# A minibinder on the strands of a PLAT domain

The surface covered by the binder was a stretch of β-strands and neighbouring loops on a PLAT domain-containing protein from Humisphaera borealis. It mixed aliphatic side chains with threonines, basic residues and a tryptophan, and took in parts of both ends of the chain.

Target sequence: MSSPIVPTPQDARLLLQDTVTKTATFNSTALDLGAGYAPGGPGRRMTALVAVVSRDTDDGNEAYTFTLQESSDNATFAACGVGTVAVSTGVTVVRGVSTKRYIRLVLTTSGTTPSITYKAWLNPLP

Starting binder, 76 residues: SPPPYDNEEIKQFAYRTLKLLFSEKELEKIYEKFSEFVDENYDVSTSDEDEFLKEVFKILKEFFKENGLDYKFNFQ

This is the structural model for those sequences.
């Protein structure tokens, strides 16, 4: 298949977090996937790509963990995968499995004066 | 049963990553080079999501290194 050369609106709909700097634990705004996926089944695999532009390691004790969360009502969220620690700049892959309509990315920070600059998007498997 | 992930799925998945790293003017050329790199050096076939993701990021990392682009991101 010829690859698309032009930008598509789908990329904007998959954005979990535009570039931001955070110094504390933070929940992204949820993506609305429009409907749940096969309720009662095993769920669909969800992959978030987190581009870490920079992170503060000045004190040697800072940690930055990204977790995908799911919700049926955009109010009550639960983790749908294991959190992934961002260990360097670059792309950190966060995985989950979900049957729910809403997906968000949660950053959990710890340590002394944490600071991380990142952006993230949902990248569905083909 | 669903078809296994192959070189074309590598390219499609990587396109979205490349789109976030390169301008629209650069993207077409970079994607063409990446697509050629994938086809010349790999023959991916897997039904395992974890293996697919490992292959995608391995290939992206090697491509960036060979083309002097690792300064944009270090892939894990």
């Amino acid at each position: 298949m010829s690859s698309p050369i032009v930008p598509t609106p789908q990329d904007a709909r998959l954005l979990l977090q535009d570039t931001v700097t955070k110094t504390a634990t933070f929940n992204s705004t949820a993506l609305d996937l429009g409907a749940g996926y096969a309720p009662g089944g095993p769920g669909r695999r969800m992959t978030a790509l987190v581009a870490v532009v920079s992170r503060d390691t000045d004190d040697g004790n800072e940690a930055y963990t990204f977790t995908l969360q799911e919700s049926s009502d955009n109010a009550t969220f639960a983790a749908c995968g294991v959190g992934t620690v961002a260990v360097s700049t670059g792309v950190t892959v966060v995985r989950g499995v979900s049957t729910k309509r809403y997906i968000r990315l949660v950053l959990t920070t710890s340590g002394t004066t944490p600071s991380i600059t990142y952006k993230a998007w949902l990248n569905p498997l083909p | 049963s669903p078809p296994p992930y192959d070189n074309e799925e590598i390219k499609q998945f990587a396109y979205r990553t490349l789109k976030l790293l390169f301008s629209e003017k650069e993207l077409e050329k970079i994607y063409e080079k990446f697509s050629e790199f994938v086809d010349e050096n790999y023959d991916v076939s897997t039904s395992d999501e974890d293996e697919f993701l490992k292959e995608v990021f391995k290939i992206l990392k090697e491509f960036f290194k060979e083309n002097g682009l690792d300064y944009k991101f270090n892939f894990q």

All structures were predicted, and every effect described came from a computed assessment of the interface, not from experiment. Each design was made from the running best and compared with it. Mutated residues always belong to the binder, and their contact partners to the target.

## L20→M and F52→P

L20 lay in the binder's first helix and F52 in its third. Neither had assignable contacts, since the starting design could not be placed reliably. Computed binding went down, and the placement stayed uncertain. Proline may have disturbed the helix, although its effect was not isolated.

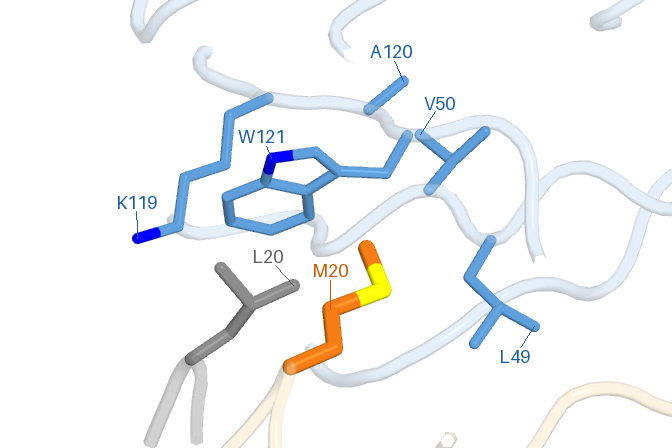
L20→M near target L49, K119 and W121, with the old side chain gray, the new one orange and target residues blue. These views use one predicted model apiece and draw its polar contacts as dashes; only those that persist from model to model count as bonds in the text.

## K19→S and Y71→W

K19 in the first helix and Y71 in a loop also had no known partners. Predicted binding improved, and this design became the running best. It adopted a defined pose, yet S19 only grazed Q10 and W71 held no consistent contact, leaving the gain unexplained.

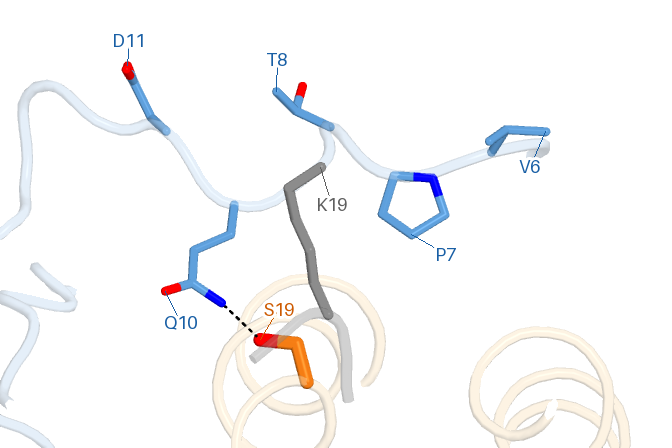
K19→S near target T8, Q10 and D11.

## F13→I and L53→D

F13, in the first helix, rested against T47, N123 and L125, while L53, in the third, met T47, R95 and L125. Computed binding fell sharply, and no reliable pose remained. Removing an aromatic ring and putting a charge into the same largely nonpolar cluster could each have been costly.

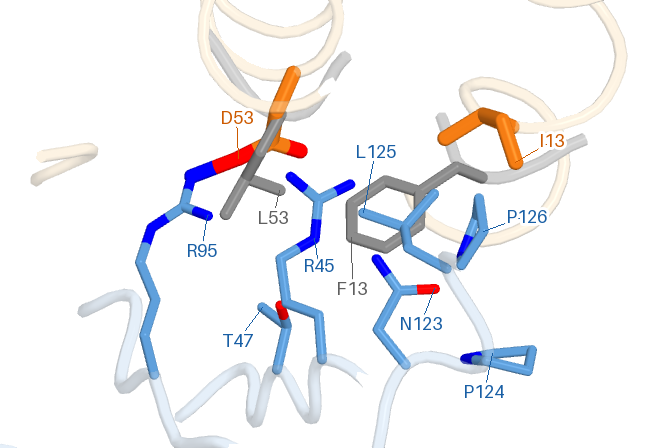
F13→I and L53→D beside target T47, R95, N123 and L125.

## E8→L

E8, in the first helix, had no lasting partner. Predicted binding was essentially unchanged, and the mutation was not kept. Leucine found no partner either, suggesting that this position lay outside the interface.

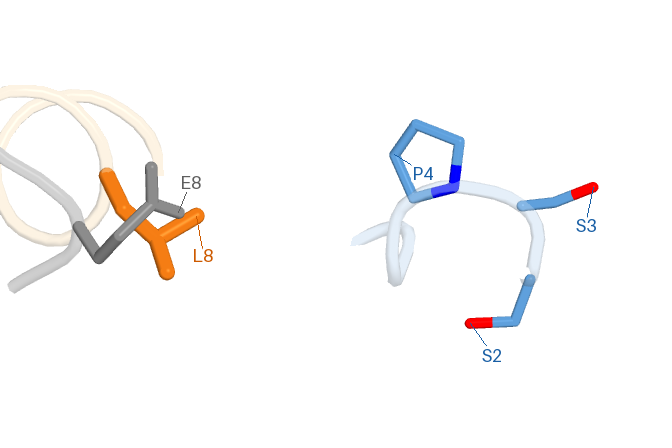
E8→L with target S2, S3 and P4.

## D50→V and F75→H

D50 in the third helix formed a salt bridge with R45, and the loop residue F75 lay against V93 and R95. Predicted binding was greatly reduced, and the pose became uncertain. Valine could not pair with arginine and histidine offered less nonpolar surface, so both may have contributed.

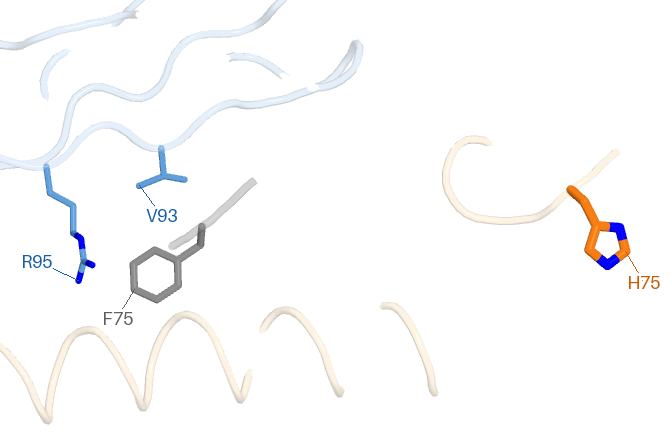
F75→H by target V93 and R95, with the variant laid onto the earlier design's pose.

## T17→I and Q76→F

T17 in the first helix touched L49 and hydrogen-bonded to N123, while the backbone of the terminal Q76 bonded to R95. Computed binding went down. In a shifted pose, I17 still touched L49 but had no hydroxyl for N123, and F76 lacked a stable partner. New contacts from the first helix apparently did not offset the lost hydrogen bonds and packing.

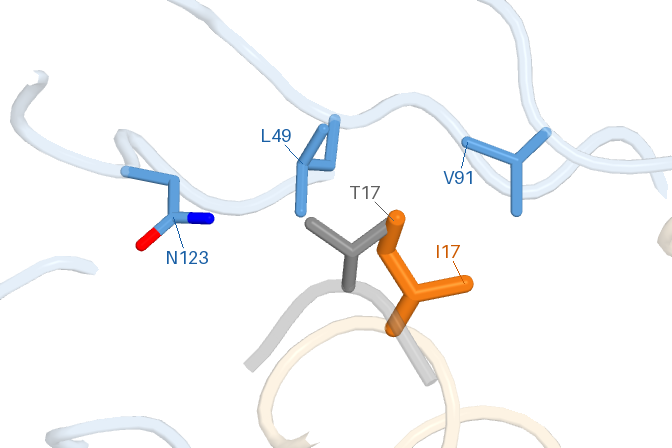
T17→I among target L49, V91 and N123.

## R16→L and K72→M

R16 in the first helix leaned on N123, and K72 in the binder's strand paired backbone to backbone with V91. The pair brought a large drop in computed binding and left no dependable pose. Methionine has the same backbone groups as lysine, so the loss of R16's reach or of positive charge seemed a likelier cause.

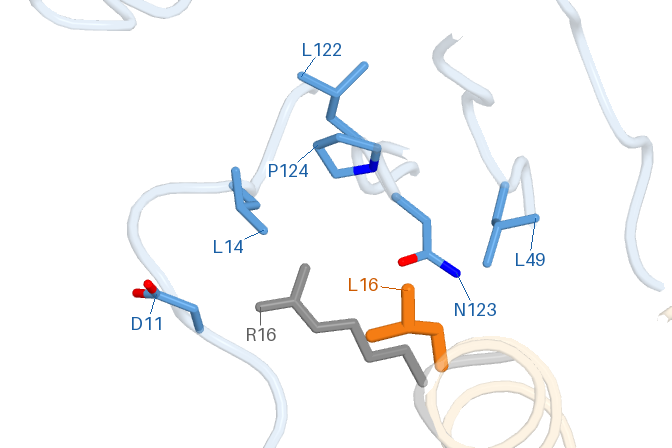
R16→L near target L14 and N123, with the variant laid onto the earlier design's pose.

## L20→M

L20 now sat against L49, V91 and W121. Predicted binding improved, making this the running best. M20 kept those partners and added A51, probably because its longer, unbranched side chain could follow the hydrophobic surface further. This cast suspicion on F52→P in the first design, though the backgrounds differed.

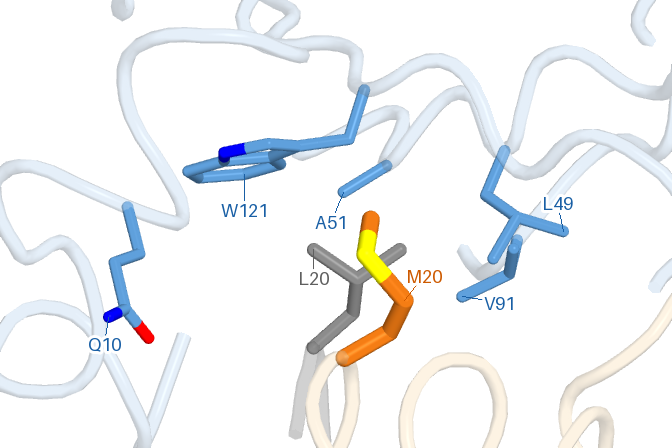
L20→M against target L49, A51, V91 and W121.

## S19→A

S19 had no persistent contact in the running best. Alanine left predicted binding about the same and was not adopted. Its methyl group reached P9, a peripheral contact that seemed to add little.

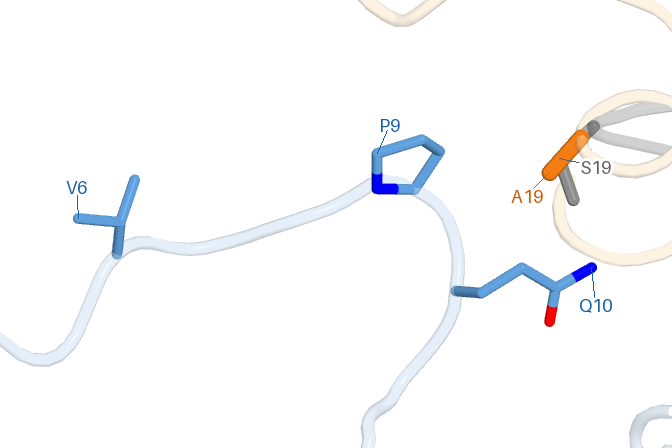
S19→A near target V6, P9 and Q10.

## F13→L and D50→E

F13 covered T47 and the target's tail from N123 to P126, with a backbone hydrogen bond to N123, and D50 paired with R45. Computed binding went down steeply. The binder shifted, L13 merely brushed N123, and E50 paired with R95 instead. Leucine probably could not replace the broad ring, but the altered salt bridge may also have mattered.

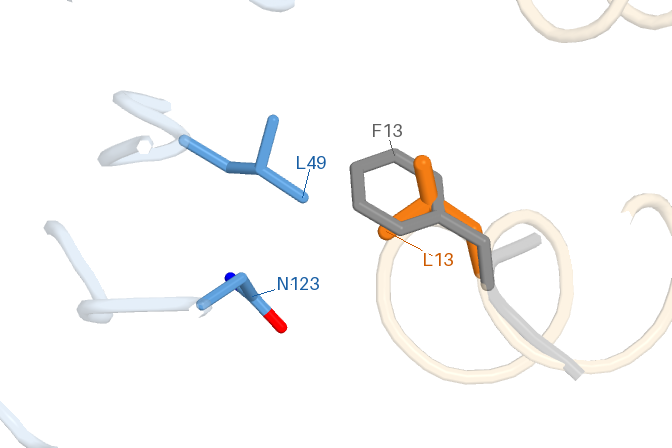
F13→L near target L49 and N123, with the old binder laid onto the new pose.

## Q12→R

Q12, in the first helix, made only glancing contact with P126. Predicted binding was reduced. The pose moved and R12 found no regular partner. Added bulk or charge may have been unwelcome, but the contacts gave no clear reason.

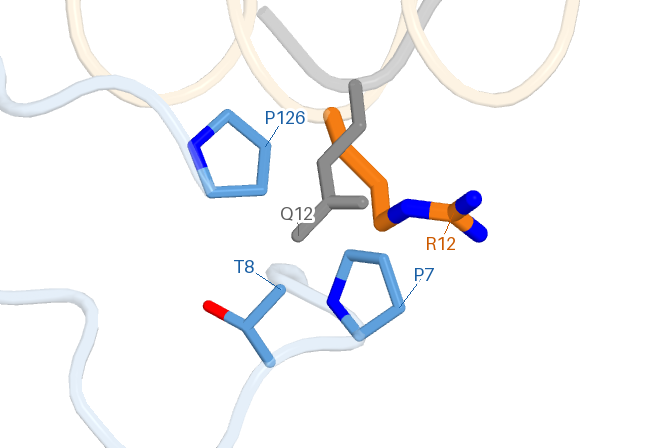
Q12→R with target P7, T8 and P126.

## F13→L and S23→Y

F13 lay across T47 and the target's tail, whereas the loop residue S23 just reached I5. Computed binding dropped heavily, and the binder could no longer be placed reliably. Every replacement of F13 had now accompanied a large loss, which pointed to a need for its ring, although none was tested alone.

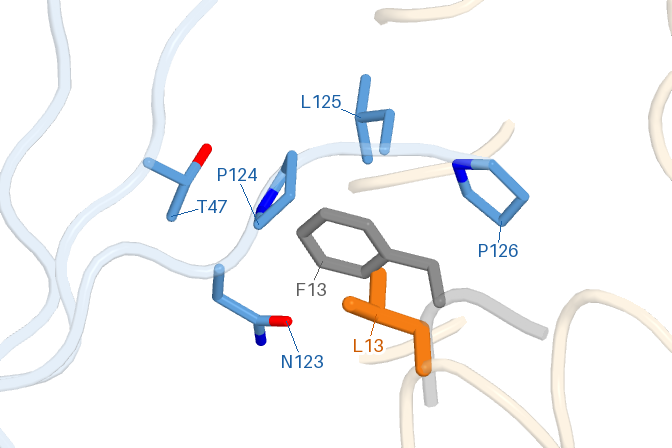
F13→L beside target T47 and N123 to P126.

## S19→G and F22→K

Neither S19 nor F22, in the loop after the first helix, held a regular contact. Predicted binding was reduced. G19 skimmed P9 and Q10, and K22 had no steady partner. The pose shifted, costing the binder its T17 hydrogen bond to N123 and its N74 backbone pairing with V93. Glycine may have loosened the helix, or F22 may have supported the binder's fold.

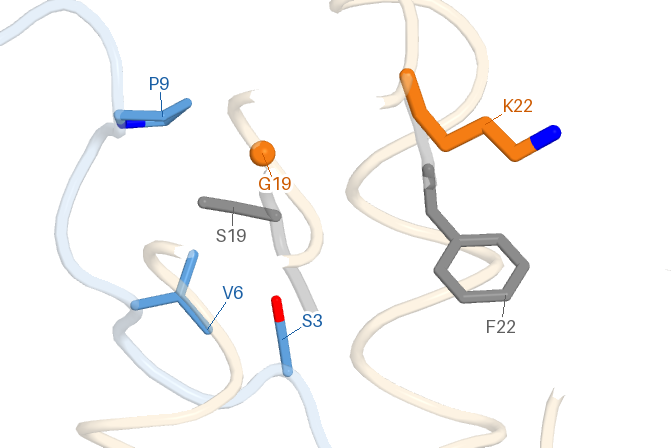
S19→G and F22→K with target S3, V6 and P9.

## F52→L

F52 pressed against L125 and P126. This single mutation sent computed binding far down. The binder moved, and L52 hardly reached L125 and lost P126. Aromatic rings stack well on proline, so ring shape and reach probably mattered beyond hydrophobicity alone.

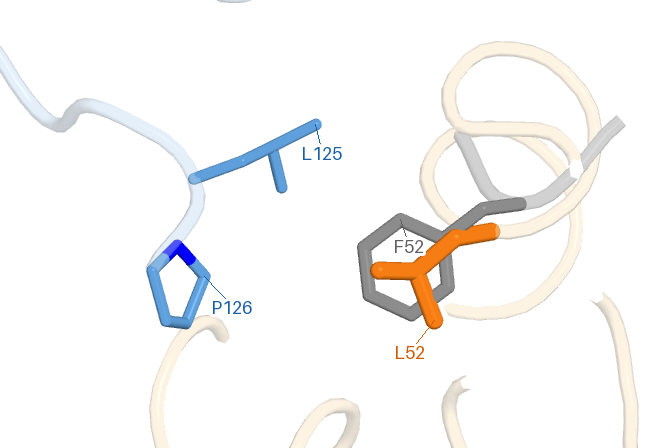
F52→L beside target L125 and P126.

## T17→Q and L53→Y

T17 touched L49 and bonded to N123, and L53 nestled against T47 and L125. Predicted binding was much reduced, with no trustworthy pose. Both replacements were larger and may have crowded the interface, though their effects could not be separated.

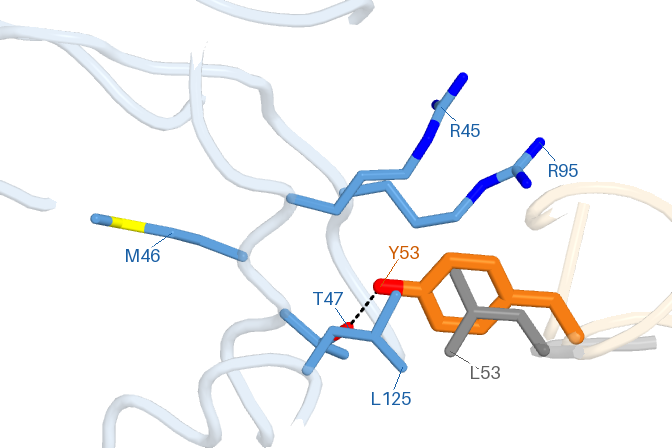
L53→Y near target R45, T47, R95 and L125.

## S19→A and F75→H

S19 was free of steady contacts, while F75 lay on V93 and R95. Computed binding went down. A19 had no lasting partner, H75 kept V93 but lost R95, and the shifted pose drew binder M20 away from L49 and A51. Because S19→A alone had been neutral, histidine was the likelier cause, perhaps being too short to engage the arginine.

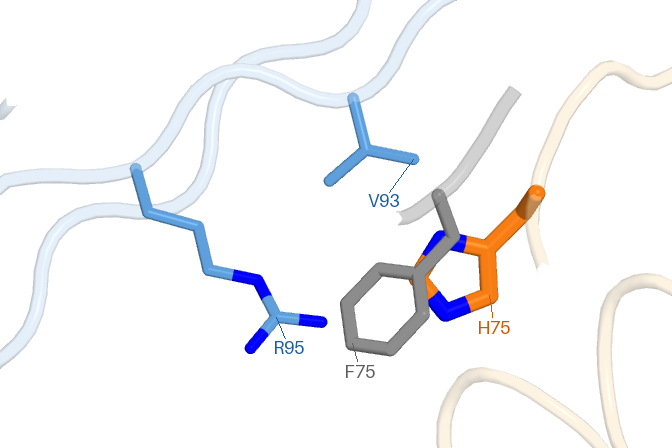
F75→H beside target V93 and R95.

## N74→H and F75→Y

N74 in the binder's strand paired through its backbone with V91 and V93, and F75 rested on V93 and R95. Computed binding went up substantially, and this design became the running best. H74 hydrogen-bonded to S88 and the T89 backbone and lay against G90, while its own backbone bonded to V91 and T92. Y75 hydrogen-bonded to R95.

The pose shifted, bringing binder F13 onto L49 and R16 onto W121, while M20 left L49 and A51. Rings bearing polar groups plausibly suited this polar edge of the site, but neither mutation could be credited alone.

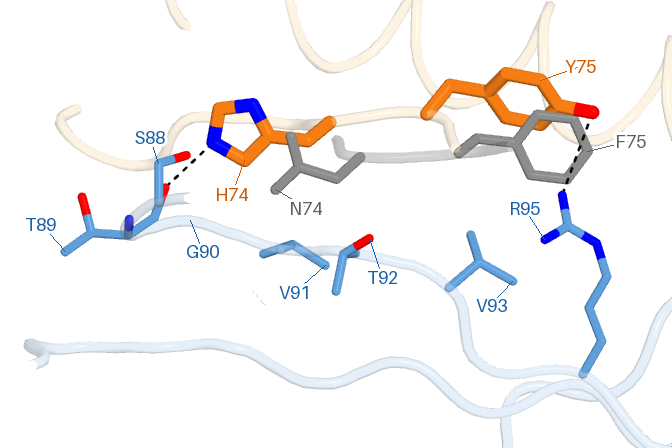
N74→H and F75→Y along target S88 to V93 and R95.

## The resulting binder

The best design overall carried K19→S, L20→M, Y71→W, N74→H and F75→Y. Its predicted binding was far better than that of the starting design, and its interface was modelled with confidence.

Final sequence: SPPPYDNEEIKQFAYRTLSMLFSEKELEKIYEKFSEFVDENYDVSTSDEDEFLKEVFKILKEFFKENGLDWKFHYQ

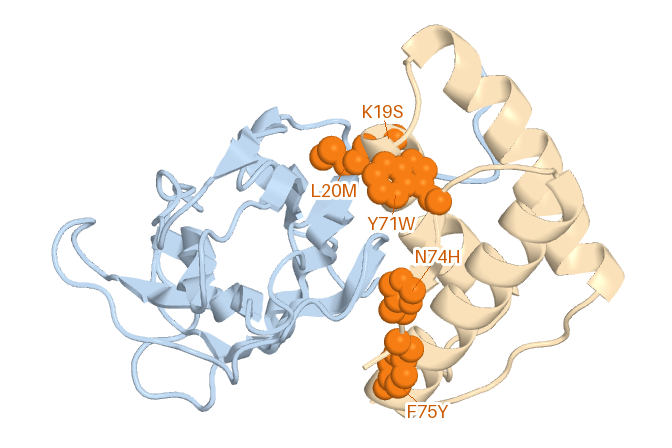
The whole final complex, with the target pale blue, the binder pale orange and side chains that differ from the start as orange spheres.

## What the target wants from a binder

The predictions favored aromatic rings against the target's C-terminal tail. Binder F52 covered L125 and P126, and F13 spanned T47, L49 and N123 to P126, with aliphatic L53 alongside. The case for a ring was firmest at position 52, which was tested alone.

Along the first helix, they favored flexible methionine at 20, finally against target K119 and W121. Small, hydrogen-bonding T17 and long R16 were retained beside target N123. In the third helix, acidic E49 and D50 paired with target R45, and D50 also with R95.

At the other edge, binder residues 72 to 74 ran along target V91, with F57 and W71 covering nearby nonpolar side chains. Here the favored combination was histidine at 74 for the target's S88 to G90 loop and tyrosine at 75 for its R95.

The predictions argued against leucine at binder position 52 and arginine at 12, and probably histidine at 75. On the evidence of paired mutations only, they also discouraged aliphatic residues at 13, charge or extra bulk at 53, proline in the third helix, and replacing R16, T17 or D50. Adding nonpolar surface at peripheral positions 8 and 19 brought no computed gain.